# Redesigning an antibody against a bacterial 4Fe-4S binding protein

A phenylalanine sits on a helix of this bacterial 4Fe-4S binding protein, at a site where hydrophobic side chains meet cysteine-rich loops. The starting antibody Fv approached it with both chains. All structures and binding effects described here are computational predictions, not measurements.

Target: MKGFINITKDLCKECHLCIHFCPKGHIMPSKEYNVQGYHPVCVNEENECNGCGICATMCPDVAIEVYRE

Starting Fv: VH: QVQLVQSGAEVKKPGASVKVSCKASGYISRYSVFTWVRQAPGQGLEWMGWILAGYGYTNYAQRLQGRVTMTTDTSTSTAYMELRSLRSDDTAVYYCARVYTDDDDGDNLYLDPWGQGTLVTVSS VL: DIQMTQSPSSLSASVGDRVTITCRASQSISYHLNWYQQKPGKAPKLLISAASNLQSGVPSRFSGSGSGTDFTLTISSLQPDDFATYYCQQIYSPRFTFGQGTKLEIK

In silico complex, binder last:
């Protein structure tokens, strides 16, 4: 199953739960700053998303949407 | 190199609460994840939940939801697990463990190190 | 929650035997499975992560294989130090679960 995620970077507070628990390694830290002063997470294009939705479930800031094909 | 040292054994009556501590010998970061696992006499390992240190976010086993609270004190590098409304079937050895996490390999999680365990006996 | 079923629940074997222990997940967990060894009175010890990655300091007679739902821990030539209880654990889901354990006893 293939998936795609959208990260609303300005909502991210840099807790890294989505990184820790992504079974595909599809999410990584970024070096940029968002409007709240955090380094938001971003997509790691080297690893494909499987659409499992774990990252959205884990995000306490509701910053991640998951789409499946 | 990190070591986890837990508080000593406890004897409790049904209906009481217990709070077990788990002190890390080294630095714990806001990204550190600690888990609690218990083992009743002669039984297997039961995952209880984990806590993300600096942020305090938790995930608890469904069986324990409402009875368990996990906290951390990063200034003392200590994780805590409190279990309320104790029953005799809560008699177990309670372990803390660090969840190994790697920003470069986010899909290689495991529990290492473990604390030495804390026996909690619940008897009337 | 993902259920992990180990087989057998107990096993008797002699020093030098080849031992296999299996673990089955109720849904695919890819390779996100760990194996632990526990001796009486001690905390569990990690042996293998990610289904097949042998931890530093673990003897090479231990190996792991499998992906998806079916996983195997193998001890190629059983030694006296290997008599213990073995647990698999999935870490695919954030709500970790353990198998019920396999007790390996001396014959």
């Amino acid at each position: 199953m293939k998936g795609f995620i959208n990260i609303t970077k300005d909502l991210c507070k840099e807790c890294h739960l989505c990184i820790h628990f992504c079974p595909k390694g599809h999410i990584m830290p970024s070096k940029e700053y968002n409007v709240q002063g955090y380094h938001p997470v971003c997509v790691n294009e080297e690893n494909e998303c499987n659409g499992c939705g774990i990252c959205a479930t884990m995000c306490p800031d509701v910053a991640i949407e998951v789409y499946r094909e | 190199q990190v070591q986890l040292v837990q508080s000593g054994a406890e004897v409790k009556k049904p209906g009481a609460s217990v709070k077990v501590s788990c002190k890390a010998s080294g630095y714990i970061s806001r990204y550190s994840v600690f888990t609690w696992v218990r083992q009743a006499p002669g039984q297997g390992l039961e995952w209880m939940g984990w806590i993300l240190a600096g942020y305090g976010y938790t995930n608890y086993a469904q069986r324990l939801q409402g009875r368990v609270t996990m906290t951390t004190d990063t200034s003392t590098s200590t994780a805590y697990m409190e279990l309320r409304s104790l029953r005799s079937d809560d008699t177990a050895v309670y372990y803390c463990a660090r969840v190994y996490t790697d920003d470069d390999d986010g899909d290689n999680l495991y529990l290492d190190p473990w604390g030495q365990g804390t026996l909690v006996t619940v008897s009337s | 929650d993902i259920q992990m079923t180990q087989s057998p629940s107990s096993l008797s074997a002699s020093v030098g035997d080849r031992v296999t222990i299996t673990c089955r997940a109720s849904q695919s967990i890819s390779y996100h499975l760990n194996w632990y060894q526990q001796k009486p009175g001690k905390a569990p010890k990690l042996l293998i992560s990610a289904a097949s990655n042998l931890q530093s300091g673990v003897p090479s007679r231990f190996s792991g294989s499998g992906s998806g739902t079916d996983f195997t821990l193998t001890i190629s030539s059983l030694q006296p130090d290997d008599f213990a209880t073995y647990y698999c654990q999935q870490i695919y889901s954030p709500r970790f679960t353990f198998g019920q354990g396999t007790k390996l006893e001396i014959k």

Residues are numbered sequentially along each chain. Each round altered the parent sequence, meaning the best design so far.

Round 1. Heavy-chain Y31H + Y55W changed two tyrosines. Y31 had contacted target E14, C15, H16 and H20, while Y55 hydrogen-bonded to the target backbone at K13 and E14. The pair was predicted to enhance affinity and became the parent sequence. H31 added a hydrogen bond to target H16, and W55 lay against target E14 and C15. Either the polar imidazole or the broader indole may have helped.

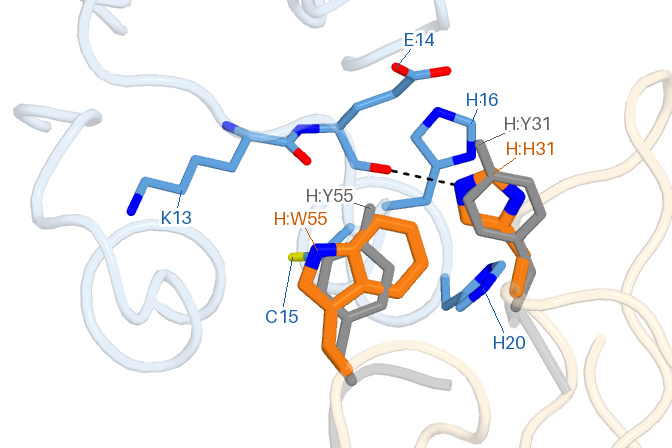
Heavy-chain Y31H + Y55W beside target K13, E14, C15, H16 and H20, with old side chains gray, new ones orange and target residues blue. The close-ups each come from a single predicted structure, whose polar contacts are dashed; the text counts only contacts that most of the models share.

Round 2. Heavy-chain Y57D + light-chain Y31F replaced a ring resting on target C15, L17 and P60, and another that grazed target P23. This binder fell far short of the parent sequence in predicted binding. No reliable pose emerged. A charge against that nonpolar patch could be costly, though the substitutions were not separated.

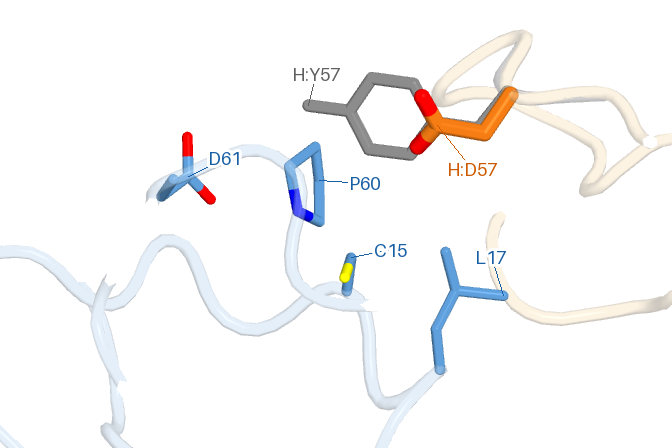
Heavy-chain Y57D laid onto the earlier pose, near target C15, L17, P60 and D61.

Round 3. In heavy-chain L52Y + N59S, the leucine had nestled against target C15 and L17, and the asparagine had brushed target M58. When both were introduced, modelled binding declined sharply. The complex could not be placed confidently, so crowding by the larger tyrosine is only a guess.

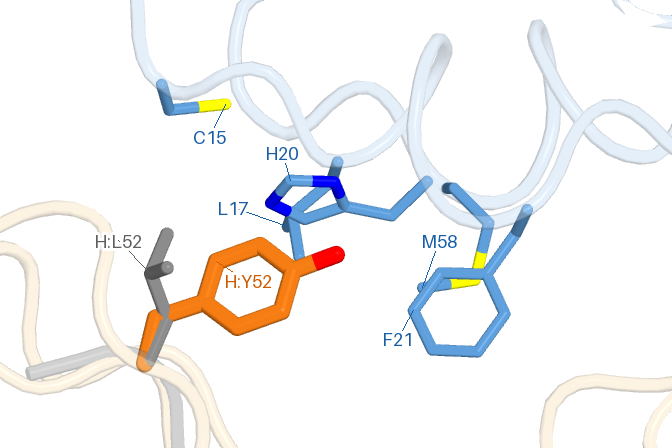
Heavy-chain L52Y superimposed on the earlier pose, near target C15, L17 and F21.

Round 4. Heavy-chain H31F + W55Y revisited the histidine bonded to target E14, H16 and H20, and the tryptophan covering target E14 and C15. The variant was expected to bind much more loosely. Y55 recovered its original contacts, but F31 made no hydrogen bonds, suggesting that packing alone may not suffice at position 31.

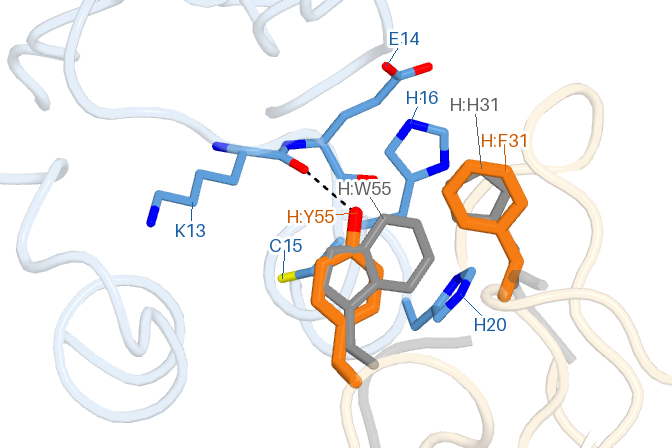
Heavy-chain H31F + W55Y with target K13, E14, C15, H16 and H20.

Round 5. Heavy-chain L109M + light-chain S93P changed a leucine touching target H20 and F21, and a serine without steady contact. The predicted consequence was a gain in binding, and both were carried forward. M109 stayed on target F21, while P93 met target F21, I54 and M58. Heavy-chain G106 also formed backbone hydrogen bonds with target H20 and C22. Proline plausibly supplied a rigid, nonpolar surface, although methionine may share the credit.

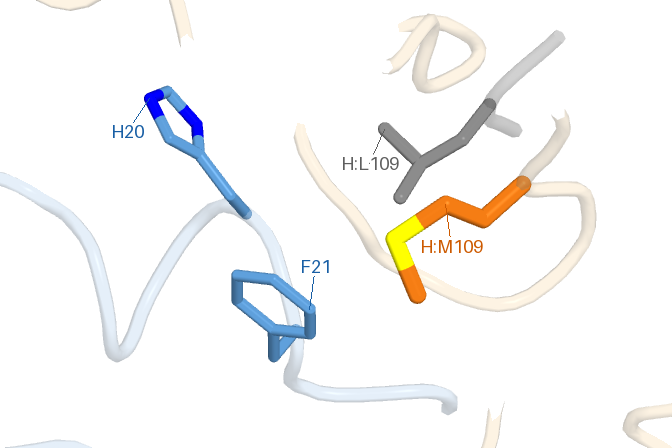
Heavy-chain L109M beside target H20 and F21.

Round 6. Heavy-chain G106I + light-chain F96Y altered that backbone-bonding glycine and a ring lying against target F21. Computed affinity was greatly reduced. I106 held no steady contact, Y96 only skimmed target H20, and heavy-chain M109 left target F21. A branched side chain may have obstructed the close backbone approach, or the hydroxyl may have suited the hydrophobic patch poorly.

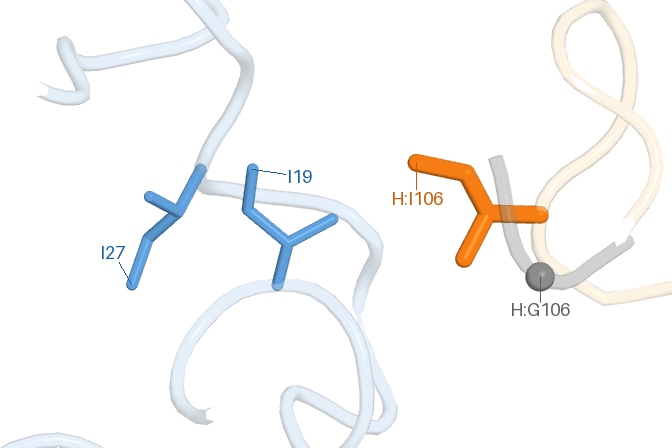
Heavy-chain G106I near target I19 and I27, with the old binder laid onto the new pose.

Round 7. Light-chain P93S + P94V removed neighboring prolines, the first touching target F21, I54 and M58, the second target T57. This binder badly underperformed the parent sequence in the predictions. V94 reached target F21 and M58, but S93 scarcely made contact, and the heavy-chain G106 bonds vanished. The prolines may have held the loop in a useful shape.

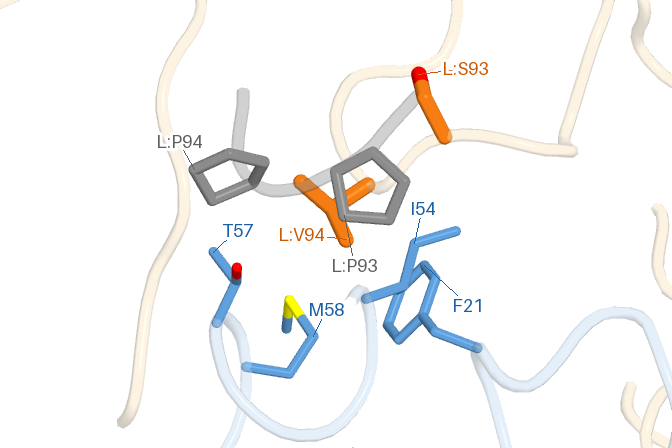
Light-chain P93S + P94V facing target F21, I54, T57 and M58.

Round 8. Light-chain Y92R exchanged a tyrosine that leaned on target I54. With arginine introduced, predicted binding declined. R92 still touched target I54, so the contacts do not explain much. A flexible, charged side chain may simply be a poorer partner for isoleucine.

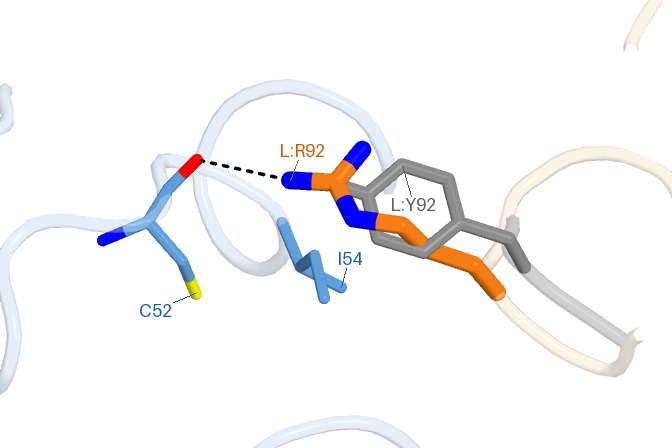
Light-chain Y92R next to target C52 and I54.

Round 9. Heavy-chain Y57I replaced the ring now resting on target C15 and P60. The binder was expected to hold the target more loosely. I57 touched target L17 and P60 but not C15, and the heavy-chain G106 bonds were lost. Hydrophobicity alone seemed insufficient, perhaps because tyrosine reaches farther than either isoleucine or aspartate.

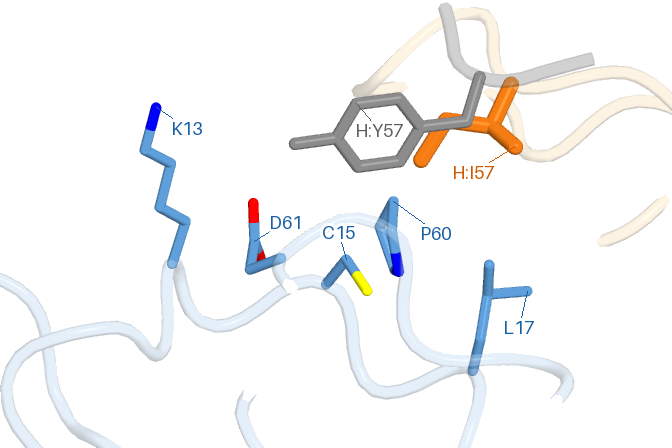
Heavy-chain Y57I among target C15, L17, P60 and D61.

Round 10. Light-chain P93N changed only the proline against target F21, I54 and M58. The computed result was a loss of affinity. N93 found no steady partner, and light-chain P94 and heavy-chain G106 lost contacts too. This single substitution supports a role for proline itself, probably through both packing and loop shape.

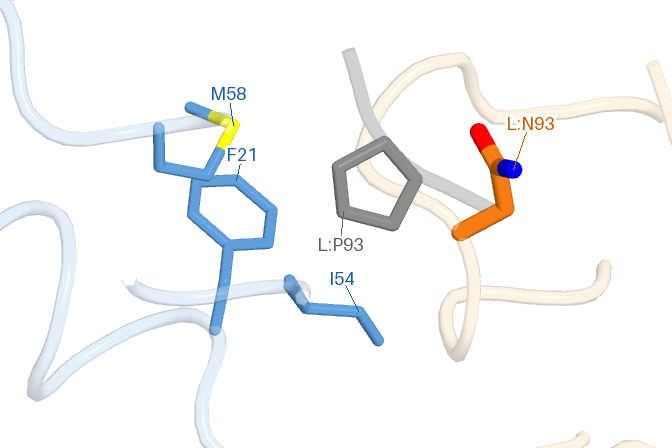
Light-chain P93N opposite target F21, I54 and M58.

Round 11. Heavy-chain T101G + D104N involved light contacts, T101 with target H20 and D104 with target I19 and G25. The pair was predicted to reduce affinity. Both new residues remained peripheral, while heavy-chain G106 lost its bond to target H20. Glycine may have loosened the loop, but the contacts leave the cause unclear.

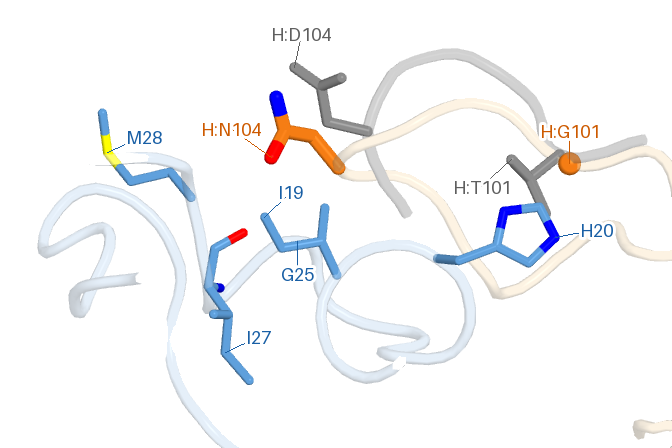
Heavy-chain T101G + D104N near target I19, H20, G25 and I27.

Round 12. Heavy-chain L52F + light-chain Y92F changed the leucine on target C15 and L17, and the tyrosine on target I54. Modelled binding trailed the parent sequence by a wide margin. F92 still met target I54, but F52 retained only target L17. Heavy-chain R30 lost its salt bridge to target E14, and heavy-chain H31 slipped from target E14 and C15. The bulkier ring at position 52 may have displaced its neighbors.

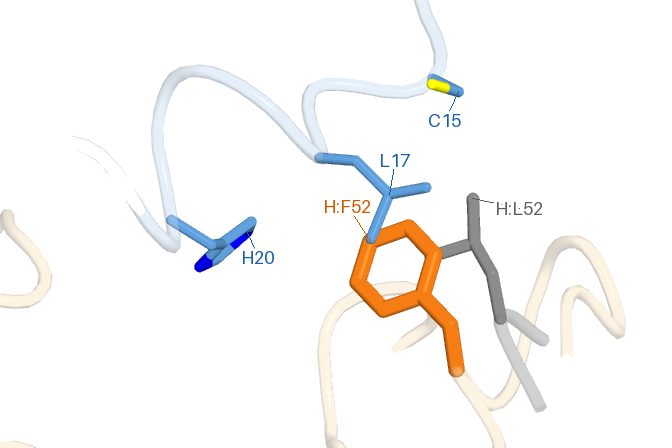
Heavy-chain L52F with target C15, L17 and H20.

Round 13. Heavy-chain R30F + D107E replaced the arginine paired with target E14 and an aspartate against target P23. With both introduced, predicted binding dropped steeply. F30 made no lasting contact, E107 barely reached target P23, and the heavy-chain G106 bonds disappeared. Losing the charge pair and disturbing the loop are both plausible causes.

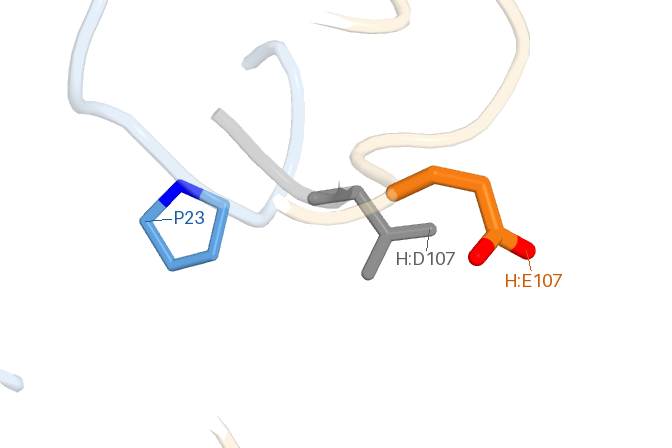
Heavy-chain D107E beside target P23.

Round 14. Heavy-chain L52V + light-chain P93F altered the leucine on target C15 and L17, and the proline on target F21, I54 and M58. The variant was expected to bind far more weakly. The pose shifted, and neither new residue kept steady contact. Valine may have been too short, or phenylalanine unable to preserve the loop's shape.

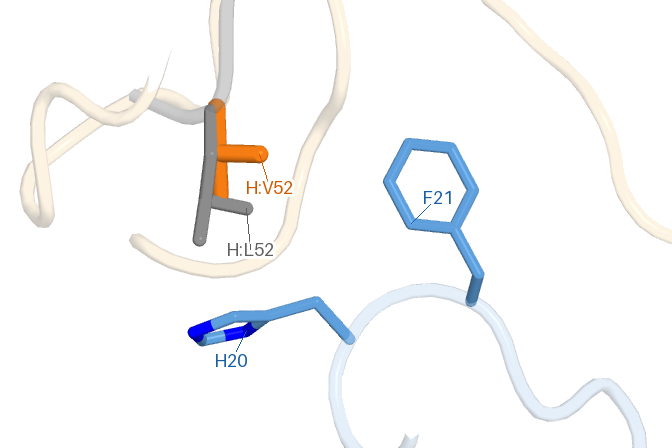
Heavy-chain L52V near target H20 and F21, with the old binder laid onto the new pose.

Round 15. Heavy-chain D104T replaced an aspartate that brushed target I19 and G25. The predicted consequence was a gain, and the substitution was kept. T104 only skimmed target P23, K24 and G25, but neighboring heavy-chain D103 now touched target I19 and hydrogen-bonded to target H20. Heavy-chain M109 also reached that histidine, while heavy-chain G106 lost its bond there. The benefit was probably indirect, through a repositioned loop.

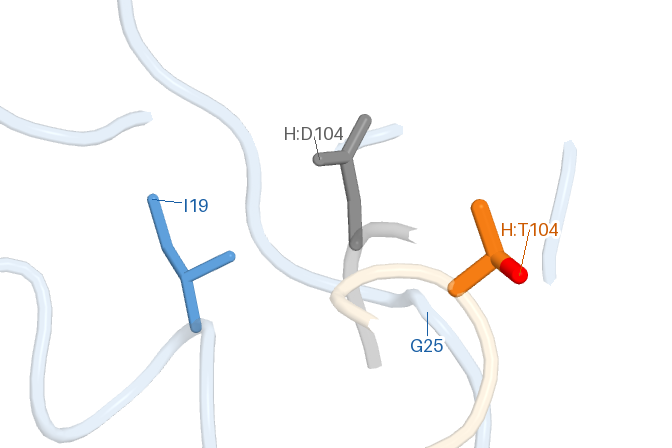
Heavy-chain D104T near target I19 and G25.

The best design combined heavy-chain Y31H + Y55W + D104T + L109M with light-chain S93P. It was predicted to bind far better than the starting Fv, with a confidently modelled interface.

Final Fv: VH: QVQLVQSGAEVKKPGASVKVSCKASGYISRHSVFTWVRQAPGQGLEWMGWILAGWGYTNYAQRLQGRVTMTTDTSTSTAYMELRSLRSDDTAVYYCARVYTDDTDGDNMYLDPWGQGTLVTVSS VL: DIQMTQSPSSLSASVGDRVTITCRASQSISYHLNWYQQKPGKAPKLLISAASNLQSGVPSRFSGSGSGTDFTLTISSLQPDDFATYYCQQIYPPRFTFGQGTKLEIK

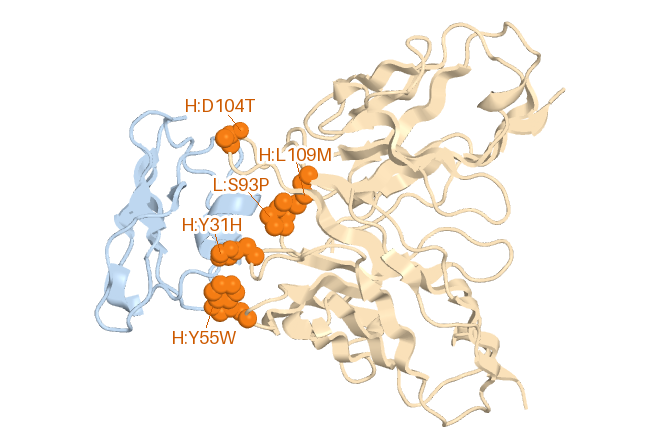
The final complex, with the target pale blue, the binder pale orange and side chains that differ from the start as orange spheres.

For this target, the predictions favor nonpolar cover over F21, I54 and M58, supplied by light-chain P93, Y92 and F96 and heavy-chain M109 and W50. Around target C15, they favor a medium aliphatic side chain at heavy-chain 52, flanked by aromatics at 55 and 57. Target E14, H16 and H20 appear to want polar partners: heavy-chain R30 for the salt bridge, and H31 and D103 for hydrogen bonds. Heavy-chain G106 lets the backbone approach target C22, and threonine is preferred to aspartate at heavy-chain 104.

The clearest substitutions to avoid are light-chain Y92R and P93N and heavy-chain Y57I, each of which lowered predicted affinity alone. Resizing heavy-chain L52, or putting hydrophobic residues at heavy-chain 30, 31 or 106, also looks risky, though that evidence comes only from paired substitutions.